# Reading a nanobody's interface with a CARDB domain

The starting design is a 126-residue nanobody that sits across a set of strands and neighbouring loops on its target, a CARDB domain-containing protein from Bacteria candidate phyla. Every structure and binding outcome here is computed, and nothing has been measured.

Target sequence: MPLHGSRLLTVTALLLALPLAEAAADPKLTLTTWRIEPSTVKENQPWTVKLWVGNLGNEAPKKPFTVQVLGCDKEYAKCEKVYATQEIKTGTPDLAPGKLPGREIVMEIKQGLAKGEHFILVVVDAKKDNGDSIRKQVRVPVGFQKF

Starting nanobody: EVQLLESGGGLVQAGDSLRLSCAASGRTFGIGLMGWFRQAPGKEREFVAAIDEEDGSTYYADSVKGRFTISRDNAKNTVYLQMNSLKPEDTAIYYCAAVRPPGYLRGNPNPPLGYWGQGTQVTVSS

The predicted pose of the binder on its target:
Amino acid sequence: MPLHGSRLLTVTALLLALPLAEAAADPKLTLTTWRIEPSTVKENQPWTVKLWVGNLGNEAPKKPFTVQVLGCDKEYAKCEKVYATQEIKTGTPDLAPGKLPGREIVMEIKQGLAKGEHFILVVVDAKKDNGDSIRKQVRVPVGFQKF
Amino acid sequence: EVQLLESGGGLVQAGDSLRLSCAASGRTFGIGLMGWFRQAPGKEREFVAAIDEEDGSTYYADSVKGRFTISRDNAKNTVYLQMNSLKPEDTAIYYCAAVRPPGYLRGNPNPPLGYWGQGTQVTVSS
């Protein structure tokens, strides 16, 4: 009985093939469009990020997923401020494969922003419950006047 | 409104290449996706490829990664799908699709809409 030459026992690839086949049949949630509301964000006032999430995969999502709006530095190297987090239930037609524009998600943010340019990251499926996350960098100018 | 006009489909042999075009009219480039879906006879429509109009990010179905490339020409309001190493399994009607971003009408938010072209047939014989 060889003590450490049992590499033939690692050829039980049949067990590994089943998980790989399961991973190939995925939903693929993505951000199809978005909007900041109001169109001119005012200093120290509440504001909203509206998202539309579509499914570019071949299956409907079967698990709830988390959407986040994060505050970041200018380079998006640190995104530690959490402006909003929401768990999105699934099982509705707007998340079926190929539906456009997809599910509307309203991220209300009561915390106002200081005057200036802000950098946010919109994360769809942050915990990767239904495949890969989508991360979208968005600039938000605050305190600009519109005439 | 937005109209999407596909072209470039046809009959080819396995291993060949084709380039599909989708010209958008009435469209405003913005913060939405544009891309391609396909539907083979007797099957559900499936995603092929998409490009984010704002930042140029691209997305591909696993079945086409490495063979297909999506690109855009903003000056012509046109999105292209370069299809290389075509297989009989790629036989389908290819639809261009786009999301018109949300807007405002007299200060009220206006929702986004999905738009579809009429499709172009791609047939790959063995």

Residues are numbered sequentially along each chain, without an antibody numbering scheme.

The binder's CDR1 hydrogen bonds to target Thr32 and Thr33. In CDR2, Asp52, Glu54 and Asp55 form salt bridges with target Lys136. CDR3 lays Val99, Pro102 and Pro112 over a surface made of target Thr33, Arg35, Trp52, Leu100 and Pro101, while framework residues Phe37, Phe47 and Trp116 rest against target loops.

Each candidate makes substitutions in the current lead, the best design so far, and is compared with it.

## The binder's loops along the target's strands

True or false: changing binder Pro101 to Arg would boost affinity for the target.

Prediction: False; computed affinity goes down. This CDR3 proline only grazes target Thr33, and arginine adds just a light touch on target Trp34. Meanwhile, the backbone hydrogen bond between binder Leu33 and target Thr32 disappears. Proline's rigid ring may help shape the loop in this design. The starting design remains the lead.

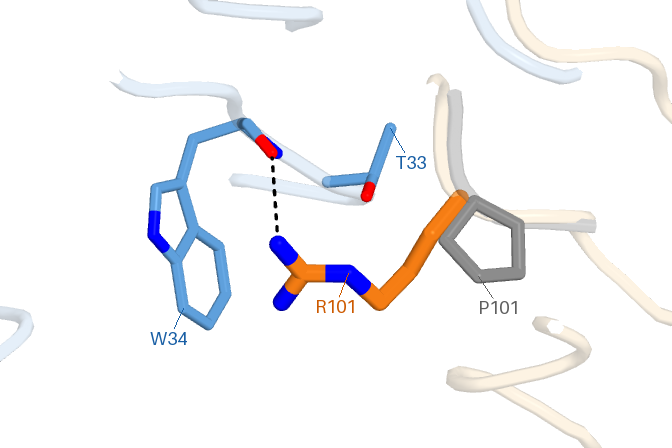
Pro101 to Arg beside target Thr33 and Trp34, with the old side chain in gray, the new one in orange and target residues in blue. Here and below, any dashes link polar atoms that lie close in one sampled model; the text counts only contacts that most of the models share.

Should binder Asp55 to Asn go into the affinity-maturation round?

Prediction: No; it seems to undermine binding. Asparagine keeps aspartate's size but drops its charge, so this CDR2 salt bridge with target Lys136 fades to a faint contact. Binder Asp52 loses its bridge too, and Leu33 its backbone hydrogen bond, although Tyr59 gains packing on target Leu56. The negative charge probably matters here, and Asp55 stays.

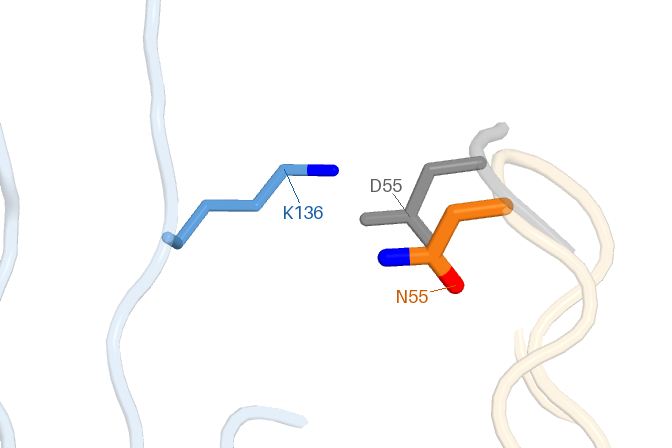
Asp55 to Asn beside target Lys136.

What is the expected binding outcome of binder Gly32 to Ala together with Pro102 to Gln?

Prediction: Probably diminished binding. In CDR1, alanine brushes target Thr32 and Thr33 just as glycine does. In CDR3, proline nestles against target Thr33, Arg35 and Trp52, whereas flexible, polar glutamine hardly reaches Arg35. Hydrogen bonds from the backbones of binder Leu33 and Gly103 also vanish. Lost proline packing is a plausible cause, but neither substitution is tested alone, and neither is kept.

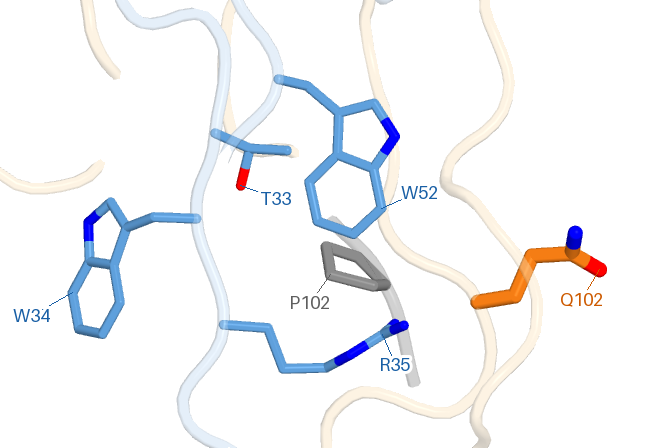
Pro102 to Gln among target Thr33, Trp34, Arg35 and Trp52.

## Around target Arg35 and Lys136

Does binder Gly103 to Tyr, combined with Tyr104 to Arg, affect how the binder holds the target?

Prediction: It seems to; modelled binding improves. At CDR3 position 103, glycine's backbone hydrogen bond to target Arg35 gives way to a glancing contact from tyrosine. Arg104 packs on that same arginine, as Tyr104 does, and adds a salt bridge to target Glu37. The bridge may offset having like charges close together, though the credit cannot be divided between the substitutions. Both enter the current lead.

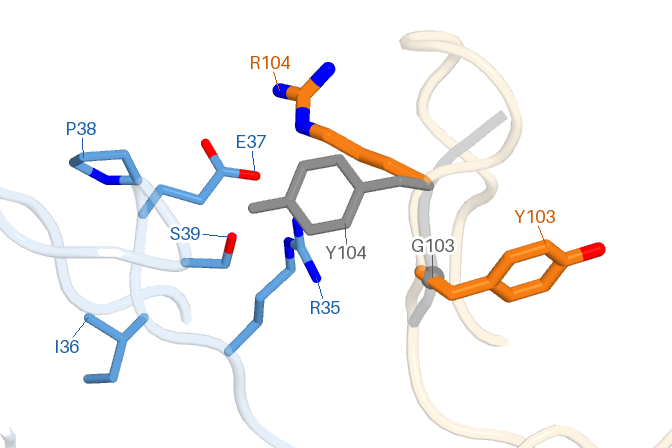
Gly103 to Tyr and Tyr104 to Arg near target Arg35, Ile36 and Glu37.

A basic question: what does binder Asp52 to Tyr do to affinity for the target?

Prediction: It raises the computed affinity. Aspartate offers a salt bridge to target Lys136. Tyrosine instead packs against target Leu31, Trp34 and Lys136, and hydrogen bonds to the Leu31 backbone. The pose shifts: binder Glu54 settles on target Trp34, Phe37 moves from target Gly98 to Leu56, and Trp116 picks up Gly98.

With Glu54 and Asp55 still available to pair with the lysine, a ring with a polar tip seems to use this spot better than another acid. Tyr52 joins the current lead.

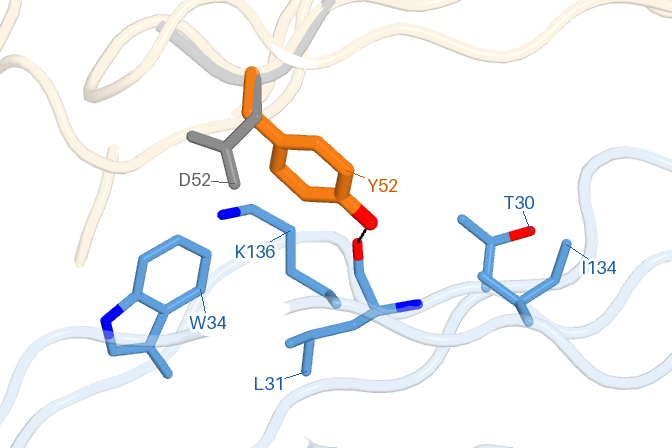
Asp52 to Tyr near target Leu31, Trp34 and Lys136, with the earlier binder superimposed on the new pose.

True or false: binder Pro101 to Arg plus Arg104 to Tyr would boost affinity.

Prediction: False; modelled affinity stays about level. Position 101 skims target Thr33 either way. Tyr104 keeps the packing on target Arg35 and replaces the salt bridge to Glu37 with packing and a hydrogen bond. It also removes a positive charge from beside target Arg35 and Lys50. Binder Val99 loses its packing on target Pro101.

Gains and losses may cancel, and the pairing hides whether Arg101 still carries a cost. The lead is unchanged.

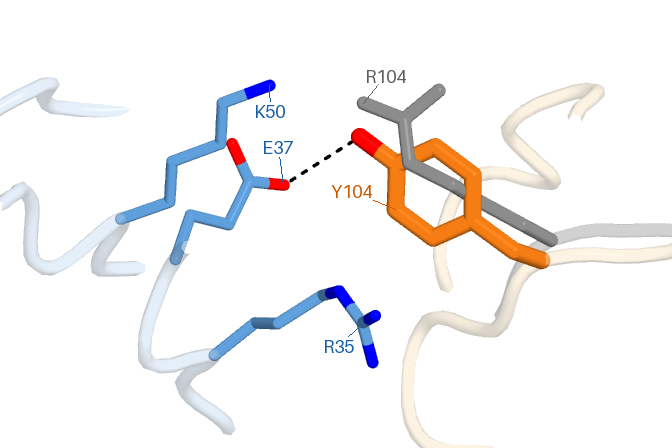
Arg104 to Tyr beside target Arg35, Glu37 and Lys50.

## The margins of the interface

Should binder Arg106 to Gly go into the affinity-maturation round?

Prediction: It is optional; binding seems unaffected. Neither residue at this CDR3 position makes steady contact with the target, which may be why removing a long, charged side chain matters so little. The current lead keeps Arg106.

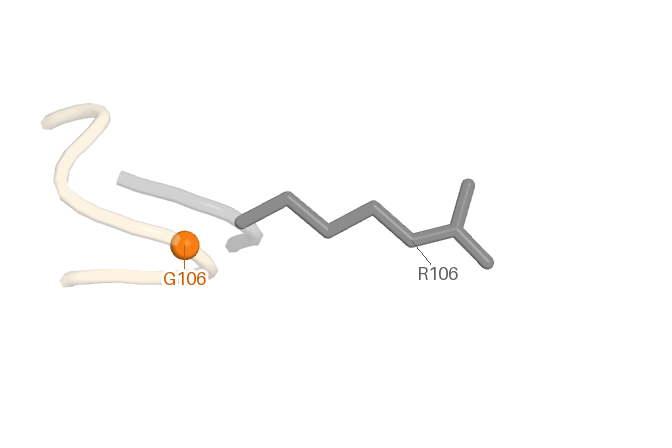
Arg106 to Gly, with no target residue close enough to draw.

What is the expected binding outcome of binder Met34 to Thr?

Prediction: Probably unchanged binding. This CDR1 position has no lasting contact with the target as either methionine or the shorter, polar threonine, so there is apparently little to gain or lose. Met34 stays.

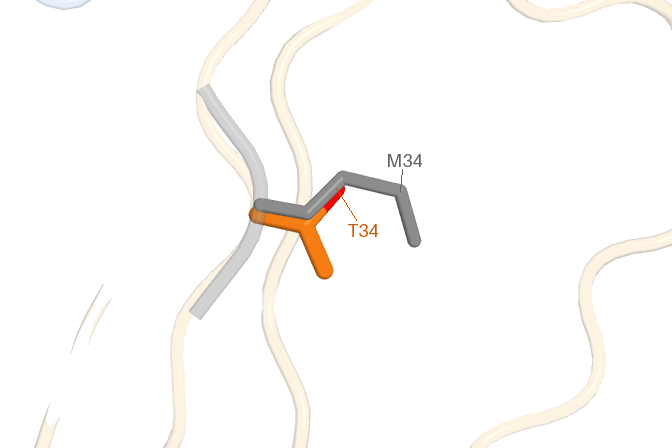
Met34 to Thr, with no target residue near enough to show.

Does binder Gly114 to Asp affect how the binder holds the target?

Prediction: It seems to; modelled binding weakens. This CDR3 glycine lightly touches target Leu100 and Pro101. Aspartate presses on Leu100, but binder Val99 loses its packing on target Thr32, and Trp116 its packing on target Gly98. A charged group is a poor partner for leucine, and the added bulk may disturb its neighbours. The lead retains glycine.

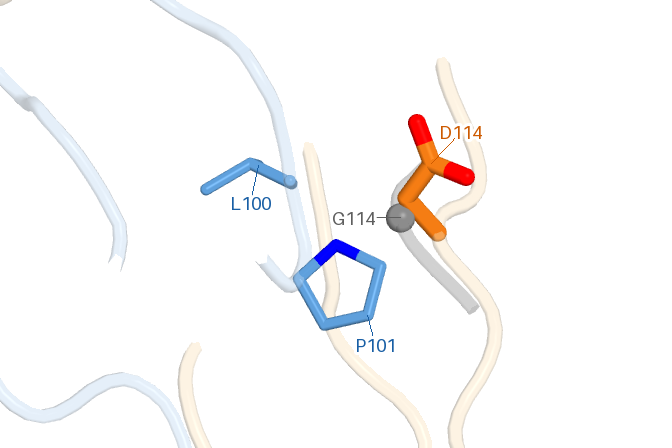
Gly114 to Asp beside target Leu100 and Pro101.

Put simply, what does binder Glu53 to Met do to affinity?

Prediction: It raises the computed affinity. Neither side chain touches the target steadily, so the contacts do not explain the gain. Removing a charge from an acidic CDR2 might help indirectly, but that is conjecture. Met53 is carried into the current lead.

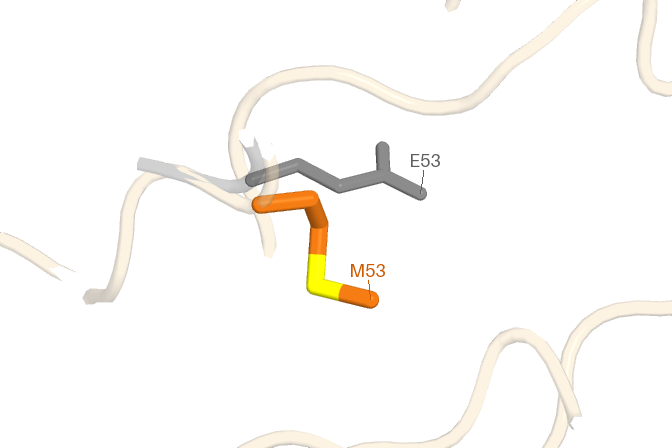
Glu53 to Met, with no target residue within drawing range.

## The faces on either side of target Trp34

True or false: binder Tyr52 to Trp with Asp55 to Tyr would boost affinity.

Prediction: False; computed affinity falls sharply. Trp52 spreads over target Leu31 through Trp34 and Lys136, but lacks tyrosine's hydrogen bond to the Leu31 backbone. Tyr55 trades a salt bridge with Lys136 for packing on it and Trp34. Binder Glu54 loses its own bridge and its Trp34 packing, and Tyr59 its hydrogen bond to the target Arg135 backbone.

Extra packing apparently cannot replace these polar contacts, even with binder Arg104 regaining a bridge to target Glu37. Neither substitution is kept.

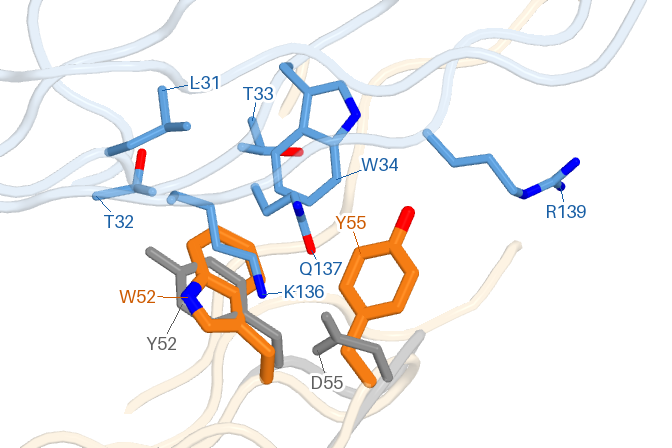
Tyr52 to Trp and Asp55 to Tyr near target Leu31, Trp34 and Lys136.

Should binder Tyr52 to Arg and Asp55 to Thr go into the affinity-maturation round?

Prediction: No; together they seem to undermine binding severely. The candidate cannot be placed reliably on the target, so its contacts are unknown. It gives up the ring against target Leu31 and Trp34 and the Asp55 bridge to Lys136, and adding positive charge near that lysine may compound the loss. The lead stands.

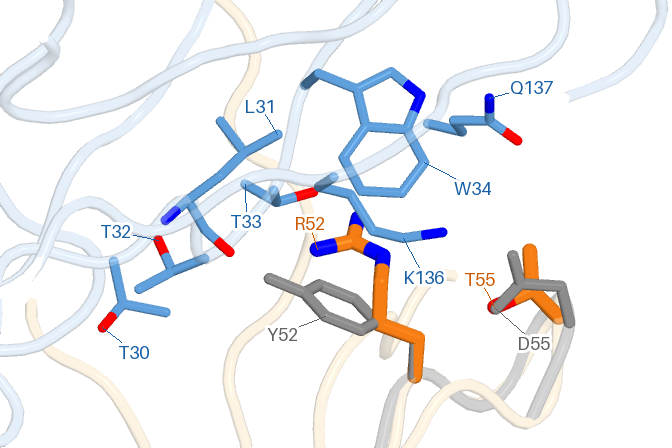
Tyr52 to Arg and Asp55 to Thr, overlaid on the lead's pose near target Leu31, Trp34 and Lys136.

What is the expected binding outcome of binder Leu33 to Gly with Pro102 to Gly?

Prediction: Probably much diminished binding, with no trustworthy pose. In the lead, Leu33 rests on target Thr32, and Pro102 on target Thr33, Arg35 and Trp52. Glycines remove those side chains and probably loosen both CDR1 and CDR3, though each one's share is unknown. Both substitutions are dropped.

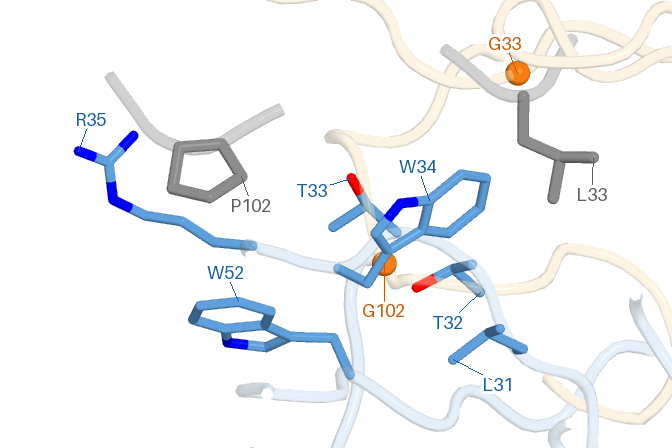
Leu33 to Gly and Pro102 to Gly, overlaid on the lead's pose near target Thr32, Thr33, Arg35 and Trp52.

Does binder Asp55 to Glu, together with Pro102 to Ile, affect binding?

Prediction: It seems to; modelled binding weakens greatly. Glu55 preserves the salt bridge to target Lys136, but Ile102 abandons proline's packing and only brushes target Arg35. The pose shifts, taking binder Tyr52 off target Trp34 and Lys136, and Glu54 off Trp34, while Phe37 regains target Gly98.

Hydrophobicity alone may not replace proline's shape, although the longer acid could also contribute. The lead keeps Asp55 and Pro102.

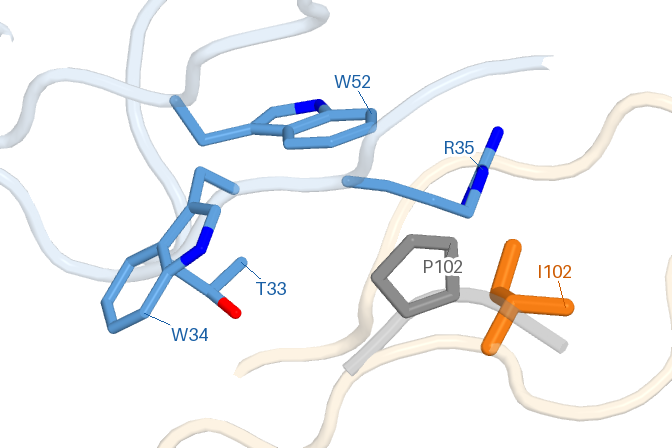
Pro102 to Ile among target Thr33, Trp34, Arg35 and Trp52.

In plain terms, what does binder Tyr52 to His do to affinity?

Prediction: It leaves computed affinity about the same. Histidine keeps the hydrogen bond to the target Leu31 backbone and the packing on Trp34 and Lys136, while leaning on Thr32 instead of Leu31. Elsewhere, binder Phe37 and Arg104 gain contacts as Tyr59, Val99 and Trp116 lose some. A smaller polar ring seems able to do the same job, and Tyr52 stays.

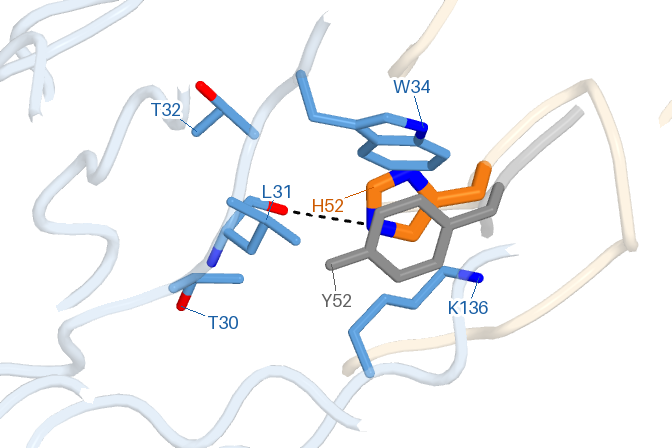
Tyr52 to His near target Leu31, Thr32, Trp34 and Lys136.

## The whole interface

The best design overall carries Asp52 to Tyr, Glu53 to Met, Gly103 to Tyr and Tyr104 to Arg. It is predicted to bind far better than the start, and its modelled interface is confident.

Final nanobody: EVQLLESGGGLVQAGDSLRLSCAASGRTFGIGLMGWFRQAPGKEREFVAAIYMEDGSTYYADSVKGRFTISRDNAKNTVYLQMNSLKPEDTAIYYCAAVRPPYRLRGNPNPPLGYWGQGTQVTVSS

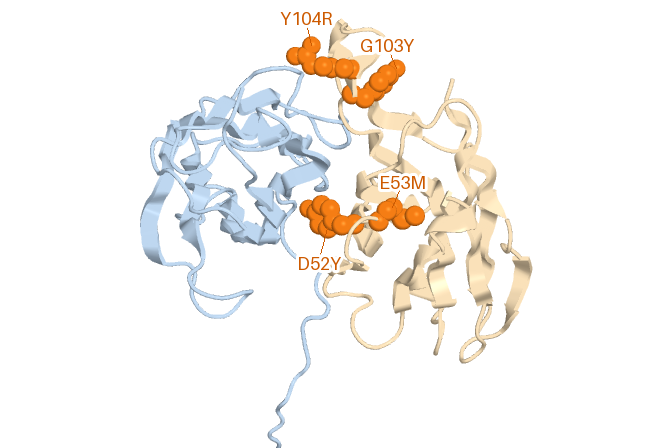
The final complex, with the target pale blue, the binder pale orange and side chains that differ from the start as orange spheres.

The predictions favor a ring at binder position 52 that packs on target Trp34 and hydrogen bonds to the Leu31 backbone, as tyrosine and histidine do. Beside it, they favor the acids Glu54 and Asp55 facing target Lys136, and methionine over glutamate at 53, for unclear reasons.

In CDR3, they favor Pro102 against target Thr33, Arg35 and Trp52, since every candidate replacing it fares worse, though always alongside another substitution. Tyr103 and Arg104 are favored as a pair, but the bridge to target Glu37 comes and goes and is absent from the final model. Hydrophobic and aromatic side chains at binder positions 33, 37, 47, 59, 99, 112 and 116 supply much of the remaining packing, while positions 34 and 106 tolerate the substitutions tried.

The predictions argue against removing the charge at binder position 55, placing an acid at 114 beside target Leu100, introducing arginine alone at 101, or trading CDR2's polar contacts for aromatic bulk.